The target was the chi subunit of DNA polymerase III from Pseudomonadota: MAAVRIDFYVLEANATDGRLRLACKIIDRAYRSGHSVYLWTRDDQESGLLDDLLWTFSQSSFIPHVRNNGNSDLTAPVRIGHHPPQSGSAEVVVSVADQPVEDYSNFVRIAEVVGFDEIEKQSGRSRFKFYRDQGLELETHRITL

The starting design was a 64-residue minibinder with two helices: MTKKEYEELMRIFTKEFGEYATYILQAAKKYGASDEEIREIRRHLKKQWEISEKPLNKLRKKVR

Folding the sequences together gives this model.
Amino acid sequence: MAAVRIDFYVLEANATDGRLRLACKIIDRAYRSGHSVYLWTRDDQESGLLDDLLWTFSQSSFIPHVRNNGNSDLTAPVRIGHHPPQSGSAEVVVSVADQPVEDYSNFVRIAEVVGFDEIEKQSGRSRFKFYRDQGLELETHRITL
Amino acid sequence: MTKKEYEELMRIFTKEFGEYATYILQAAKKYGASDEEIREIRRHLKKQWEISEKPLNKLRKKVR
């Protein structure tokens, strides 16, 4: 029986807005594969930054998305919000938040983005440990933008 | 309409619009549009998205 797939994407070098740009690339790949995505951000300000960045980060793709402001029932392929992912909101979670997805069994895949600096690496290790302690299979991808 | 039917309508719209827009950007780049021209085309596609979504959002009020 297949369990949820947990992928960690770890930045190997500092880059301008690297954590956010990496998230956009992961979302683009998931969207192109036909998956619905919830992008979990740390706060409303970060949701706004990613909303804008998703419109412009790639010259060769257009990713329809909506900001989840608490009253959106729209069926967009990508939804952005700072509240913990809820059951039925998407097939895939892409997380730039600093806590693990506690209800991980509701999703097909969780992509955890880990930024370059030490605070990000500490958060990443904590989130990794959470999933490992649940007995989940984890994959780690080291990324240079 | 039902909630499921509305969700299917929006899934079709967002999928088809996304594919259409991506194709236009890729073709423009392939056939020599400059970075600035690509940015202008993207701004136009975003506006088209916003205009097209609006009447579909109104249909949500018919969901039972």
């Amino acid at each position: 029986m297949a369990a949820v797939r947990i992928d960690f994407y770890v930045l190997e070098a500092n880059a301008t807005d690297g954590r956010l740009r990496l998230a956009c690339k992961i979302i683009d790949r998931a969207y192109r594969s036909g998956h619905s995505v919830y992008l979990w951000t740390r706060d409303d300000q970060e949701s706004g930054l990613l909303d804008d960045l998703l419109w412009t980060f790639s010259q060769s793709s257009f990713i329809p998305h909506v900001r989840n402001n608490g009253n959106s029932d729209l069926t967009a392929p990508v939804r952005i919000g700072h509240h913990p992912p809820q059951s039925g909101s998407a097939e895939v979670v892409v997380s730039v938040a600093d806590q693990p997805v506690e209800d991980y069994s509701n999703f097909v895949r969780i992509a955890e983005v880990v930024g370059f600096d030490e605070i990000e690496k500490q958060s990443g290790r904590s989130r990794f440990k959470f999933y490992r302690d649940q007995g989940l299979e984890l994959e780690t991808h080291r990324i240079t933008l | 309409m039902t909630k499921k039917e509305y969700e299917e309508l929006m899934r079709i719209f967002t999928k088809e619009f996304g594919e259409y827009a991506t194709y236009i950007l890729q073709a423009a780049k392939k056939y020599g549009a400059s970075d600035e021209e690509i940015r202008e085309i993207r701004r136009h596609l975003k506006k088209q998205w916003e205009i097209s979504e609006k009447p579909l959002n109104k249909l949500r009020k018919k969901v039972r």

The target site comprised helical residues Y31, R32, W55 and T56, together with loop residues between S58 and P77. All structures and binding outcomes were estimated computationally, and none was measured. Each round introduced substitutions into the running best, initially the starting design.

Round 1 changed M to I at position 10 and R to W at position 60. Predicted association with the target was on par with the running best. Neither design could be placed reliably on the target, so contacts offered no explanation. The starting design was retained.

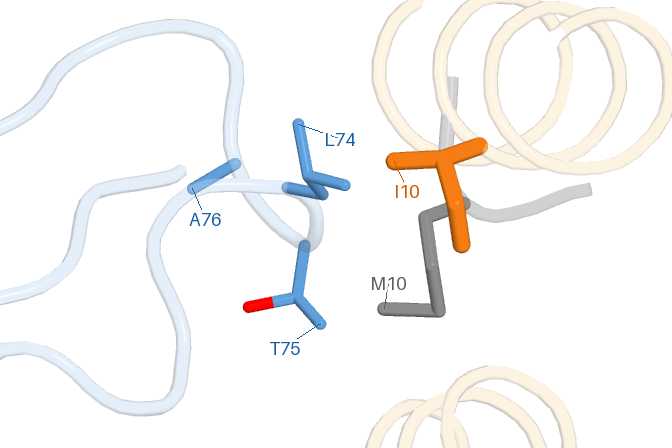
M to I at position 10 near target L74, T75 and A76, with the old side chain gray, the new one orange and target residues blue. Dashes in these pictures mark polar contacts in a single prediction; some don't hold up in repeat predictions, and the text doesn't count them.

Round 2 changed K to E at position 29, L to W at position 45 and R to N at position 60. The combination seemed to diminish predicted affinity and was discarded. The binding geometry remained uncertain, and no single substitution could be blamed.

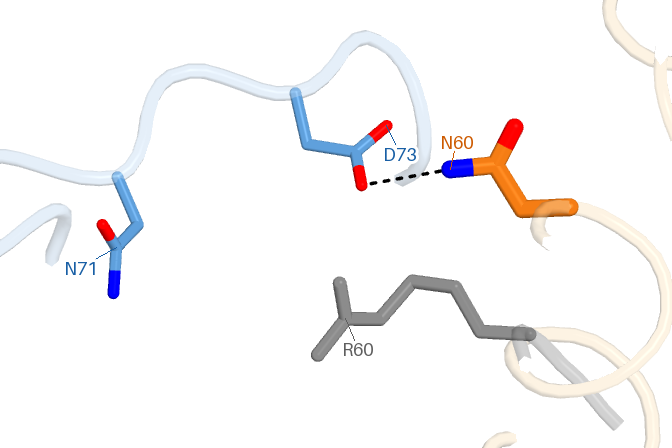
R to N at position 60, with target N71 and D73.

Round 3 changed T to D at position 22. In silico, affinity declined relative to the running best. This added a negative charge to the first helix, but without a dependable model of the complex the cause was unclear. T22 stayed.

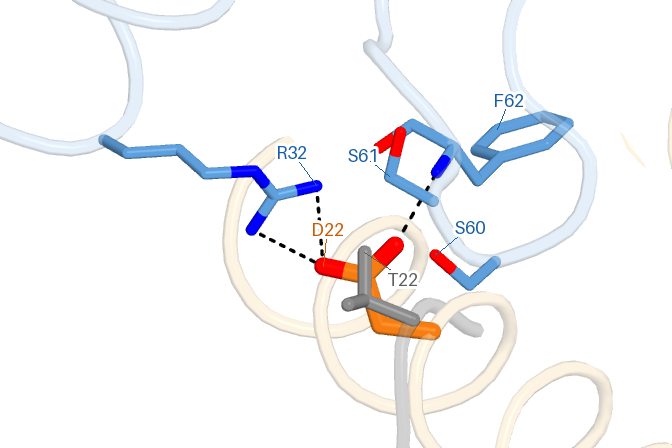
T to D at position 22, with target R32, S60, S61 and F62.

Round 4 changed T to Y at position 14. Modelled association was strongly favored over the running best. The binder, previously without a defined placement, now rested Y14 of its first helix against target T75, A76 and P77. The broad aromatic ring probably anchored it on this loop as a short threonine could not. Y14 was carried forward.

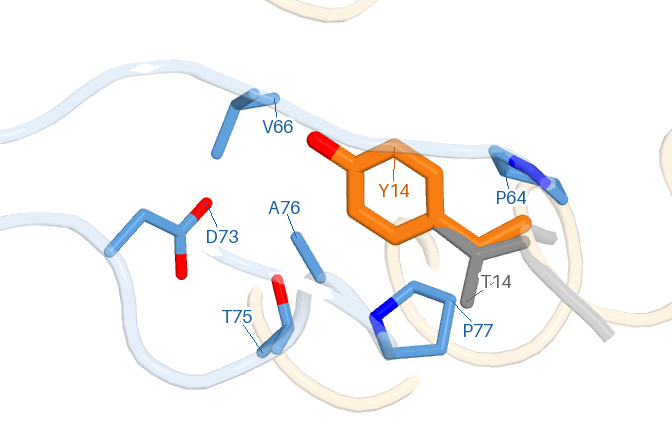
T to Y at position 14, with target P64, V66, D73, T75, A76 and P77.

Round 5 changed E to D at position 7. The substitution seemed to leave predicted affinity intact. Both acidic side chains lay against target T75, suggesting that this contact tolerated the loss of a methylene group. E7 was retained.

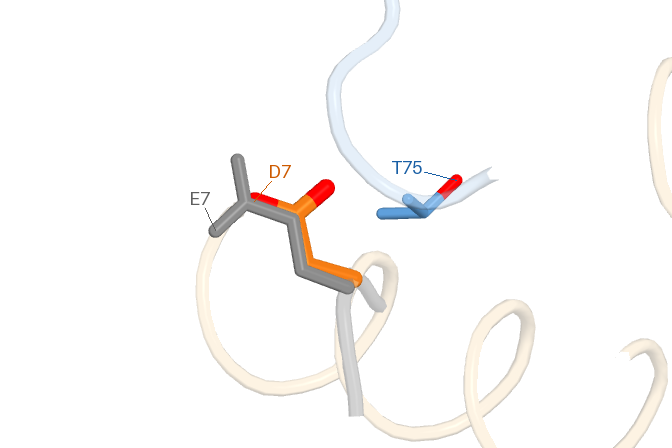
E to D at position 7, with target T75.

Round 6 changed R to Q at position 42, in the second helix. In silico, affinity improved greatly. R42 had hydrogen-bonded to the target backbone at W55, S58 and S61, whereas Q42 bonded to it at T56 and S58 and nestled against T56. The shorter, neutral amide may have fitted this turn better, although binder D35 lost its hydrogen bond to target Q59. Q42 was carried forward.

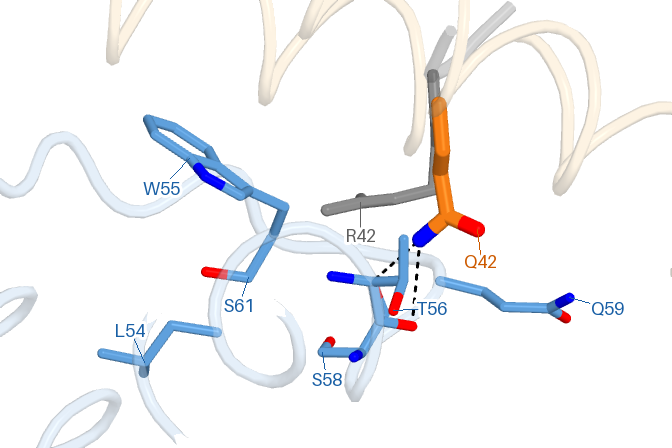
R to Q at position 42, with target L54, W55, T56, S58, Q59 and S61.

Round 7 changed L to I at position 25. Predicted association was disfavored relative to the running best. L25 had only grazed target Q59 through F62, while I25 pressed against S60 and F62. Binder T22 gained contact with target S61, and the Q42 hydrogen bond to the T56 backbone gave way to one at S61. The branching near isoleucine's backbone may have shifted the fit despite the added contact. L25 stayed.

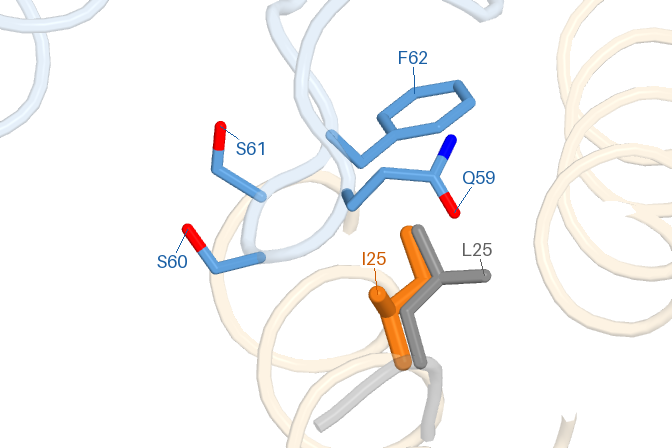
L to I at position 25, with target Q59, S60, S61 and F62.

Round 8 changed K to E at position 4. This charge reversal seemed to leave computed affinity intact, consistent with neither side chain making persistent contact with the target. K4 was retained.

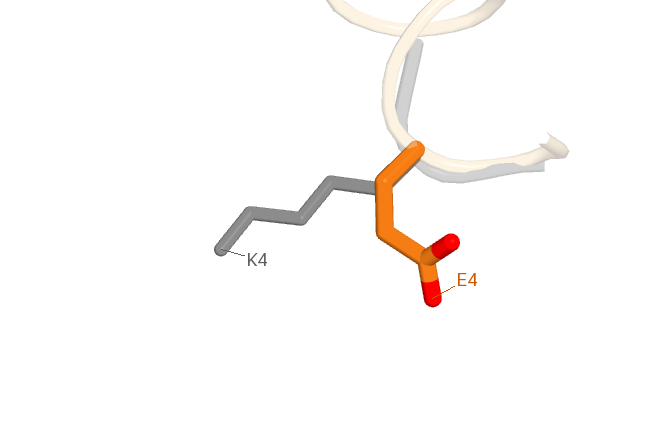
K to E at position 4, with no target residue close enough to be drawn.

Round 9 changed A to G at position 21 and W to F at position 49. In silico, affinity improved over the running best. G21 largely gave up the alanine's contact with target F62, while F49 preserved the tryptophan's contacts with W55, F62 and P64. Binder T22 settled against target S61, L25 settled against F62, and D35 regained its bond to Q59. The smaller residues may have let the helices sit closer, though their effects were not separated. Both were carried forward.

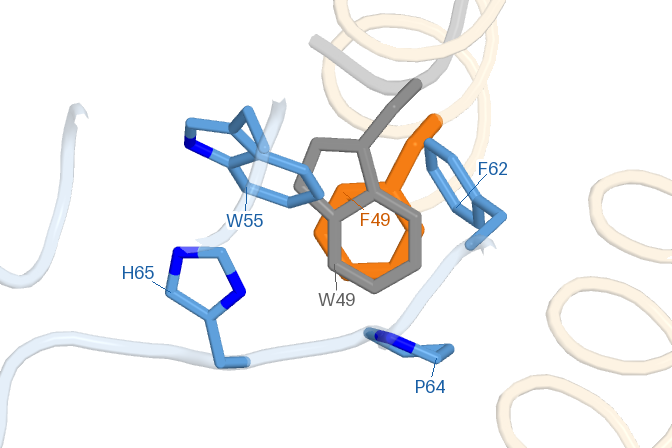
W to F at position 49, with target W55, F62, P64 and H65.

Round 10 changed G to L at position 18 and L to F at position 45. Modelled association was strongly disfavored. G18 had only skirted the target, but L18 reached W55, F62 and P64, and F45 met F62 as leucine had. Binder K46 gained a salt bridge to target D52, yet the binder's Y14, F17 and D35 lost contact with P77, F62 and Q59, respectively. The combined bulk probably crowded the hydrophobic patch. Both substitutions were discarded.

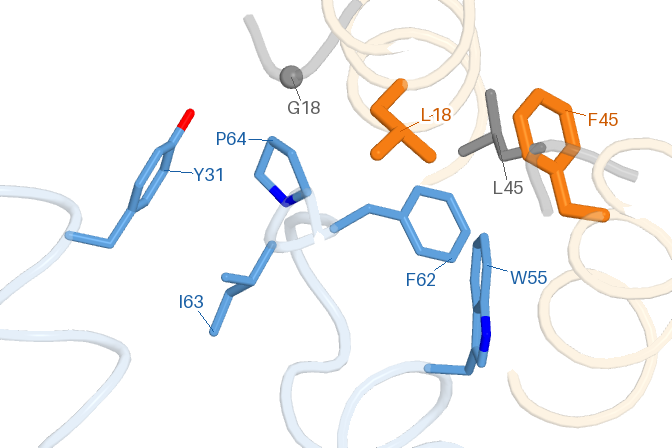
G to L at position 18 and L to F at position 45, with target Y31, W55, F62, I63 and P64.

Round 11 changed L to Q at position 25 and R to I at position 60. The pair seemed to diminish predicted affinity and was discarded. Q25 exchanged leucine's contact with target F62 for hydrogen bonds to the backbone of S58, Q59 and S61, while I60 lost arginine's faint contact with N71 and S72. Binder D35, Q42 and F49 also lost interactions with Q59, T56 and F62, respectively. The new polar bonds may not have compensated for the reduced nonpolar contact.

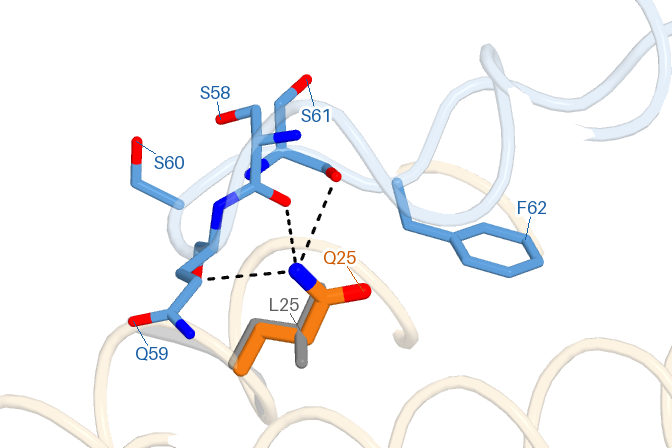
L to Q at position 25, with target S58, Q59, S60, S61 and F62.

Round 12 changed E to R at position 7, K to V at position 46 and F to V at position 49. In silico, affinity declined sharply. R7 lost contact with target T75, V46 still met W55, and V49 only brushed W55 and F62, no longer reaching P64. Binder R60 gained a salt bridge to target D73. Removing the ring from the aromatic patch was a plausible cause of the decline, but was not tested alone. All three were discarded.

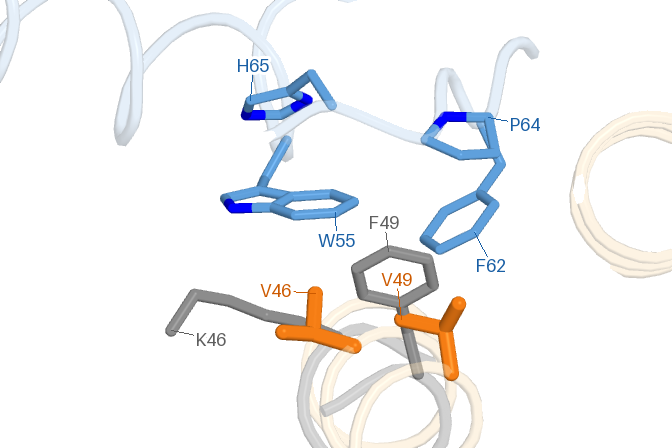
F to V at position 49 and K to V at position 46, with target W55, F62, P64 and H65.

Round 13 changed G to D at position 18 and Q to S at position 26. Predicted association was disfavored, and neither was kept. Unlike glycine, D18 formed a salt bridge with target R32, hydrogen-bonded to Y31 and lay against Y31 and P64. S26 kept glutamine's hydrogen bond to the target S60 backbone but lost its packing there. That loss, or the cost of partly burying a charge, may have outweighed the gains.

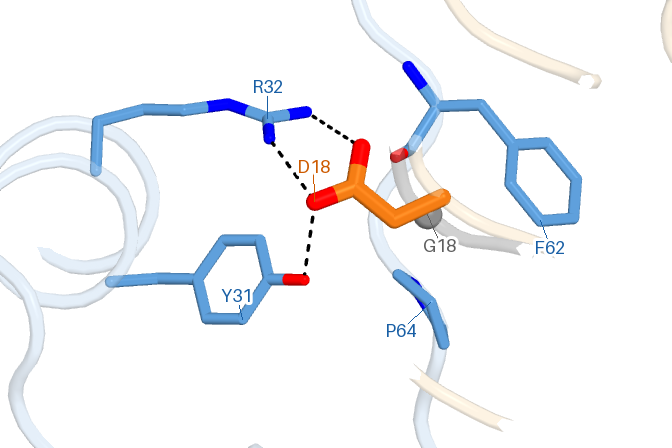
G to D at position 18, with target Y31, R32, F62 and P64.

Round 14 changed I to T at position 12, Q to N at position 26 and N to Y at position 57. The combination seemed to enhance predicted affinity. Position 12 remained away from the target, and N26 preserved both interactions with target S60. Whereas N57 had only grazed target D73, Y57 lay against it and hydrogen-bonded to N71. Binder Y6 also gained packing and a hydrogen bond with D73, and L25 reached target Q59. Fuller engagement of the D73 loop may have helped, but no substitution was isolated. All three were carried forward.

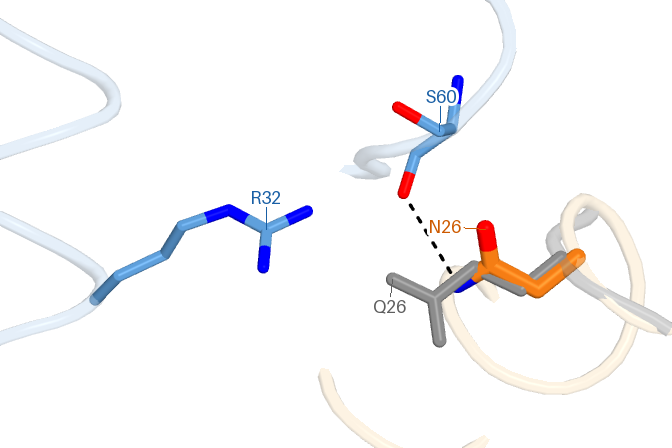
Q to N at position 26, with target R32 and S60.

Round 15 changed I to V at position 38 and Y to R at position 57. In silico, affinity was on par with the running best. V38 met target Q59 as isoleucine had, while R57 replaced the tyrosine's contacts with a salt bridge to D73. Charge pairing may have offset those losses and the reduced contact of binder Y6 with D73. I38 and Y57 stayed.

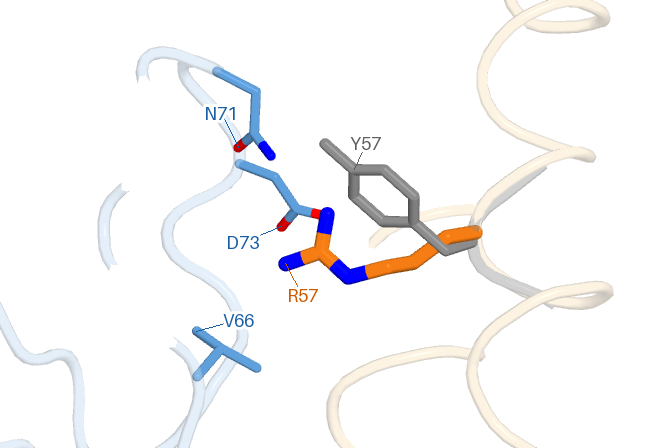
Y to R at position 57, with target V66, N71 and D73.

Round 16 changed T to D at position 22, as in round 3 but on the altered binder. Modelled association was on par with the running best. D22 kept threonine's hydrogen bond to the target F62 backbone and added a salt bridge with R32, while binder Q42 lost its bond to T56. The differing outcomes suggested that the effect depended on the surrounding sequence. T22 was retained.

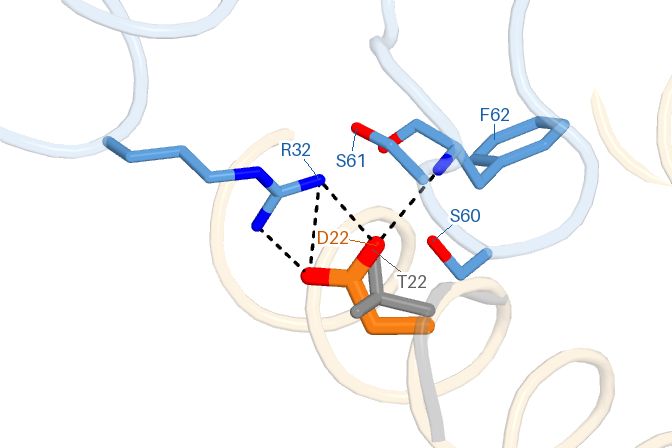
T to D at position 22, with target R32, S60, S61 and F62.

The overall best came from round 14, with a confidently modelled interface and predicted binding far better than that of the starting design: MTKKEYEELMRTFYKEFGEYGTYILNAAKKYGASDEEIREIQRHLKKQFEISEKPLYKLRKKVR

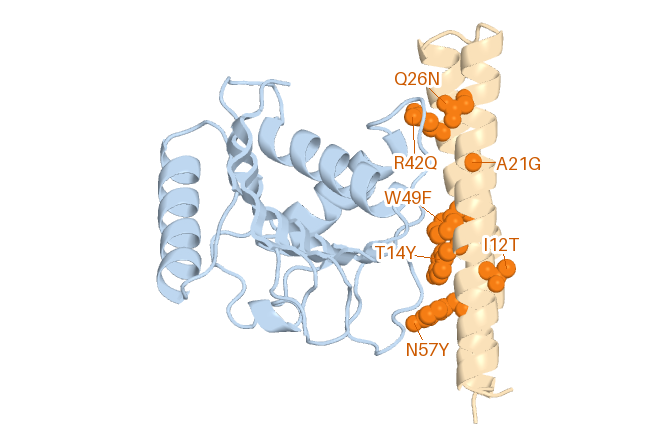
The final complex, with the target pale blue, the binder pale orange and side chains differing from the start as orange spheres.

The predictions favored two clearly supported features: an aromatic Y14 against target T75 through P77, and a neutral Q42 bonding to the target backbone at T56 and S58. Between them, the binder's hydrophobic F17, L25, L45 and F49 gathered around target F62, with F49 also reaching W55 and P64. Polar T22, N26 and D35 supplied hydrogen bonds along target Q59 through F62, while Y6 and Y57 engaged target D73.

The predictions disfavored isoleucine at position 25. They also disfavored combinations that placed leucine or aspartate at position 18, glutamine at 25, a large ring at 45 or valine at 49. Added salt bridges never accompanied a predicted improvement. Overall, the modelled site preferred well-fitted aromatic contacts and neutral hydrogen-bonding groups, with small residues such as G18 and G21 leaving room around F62.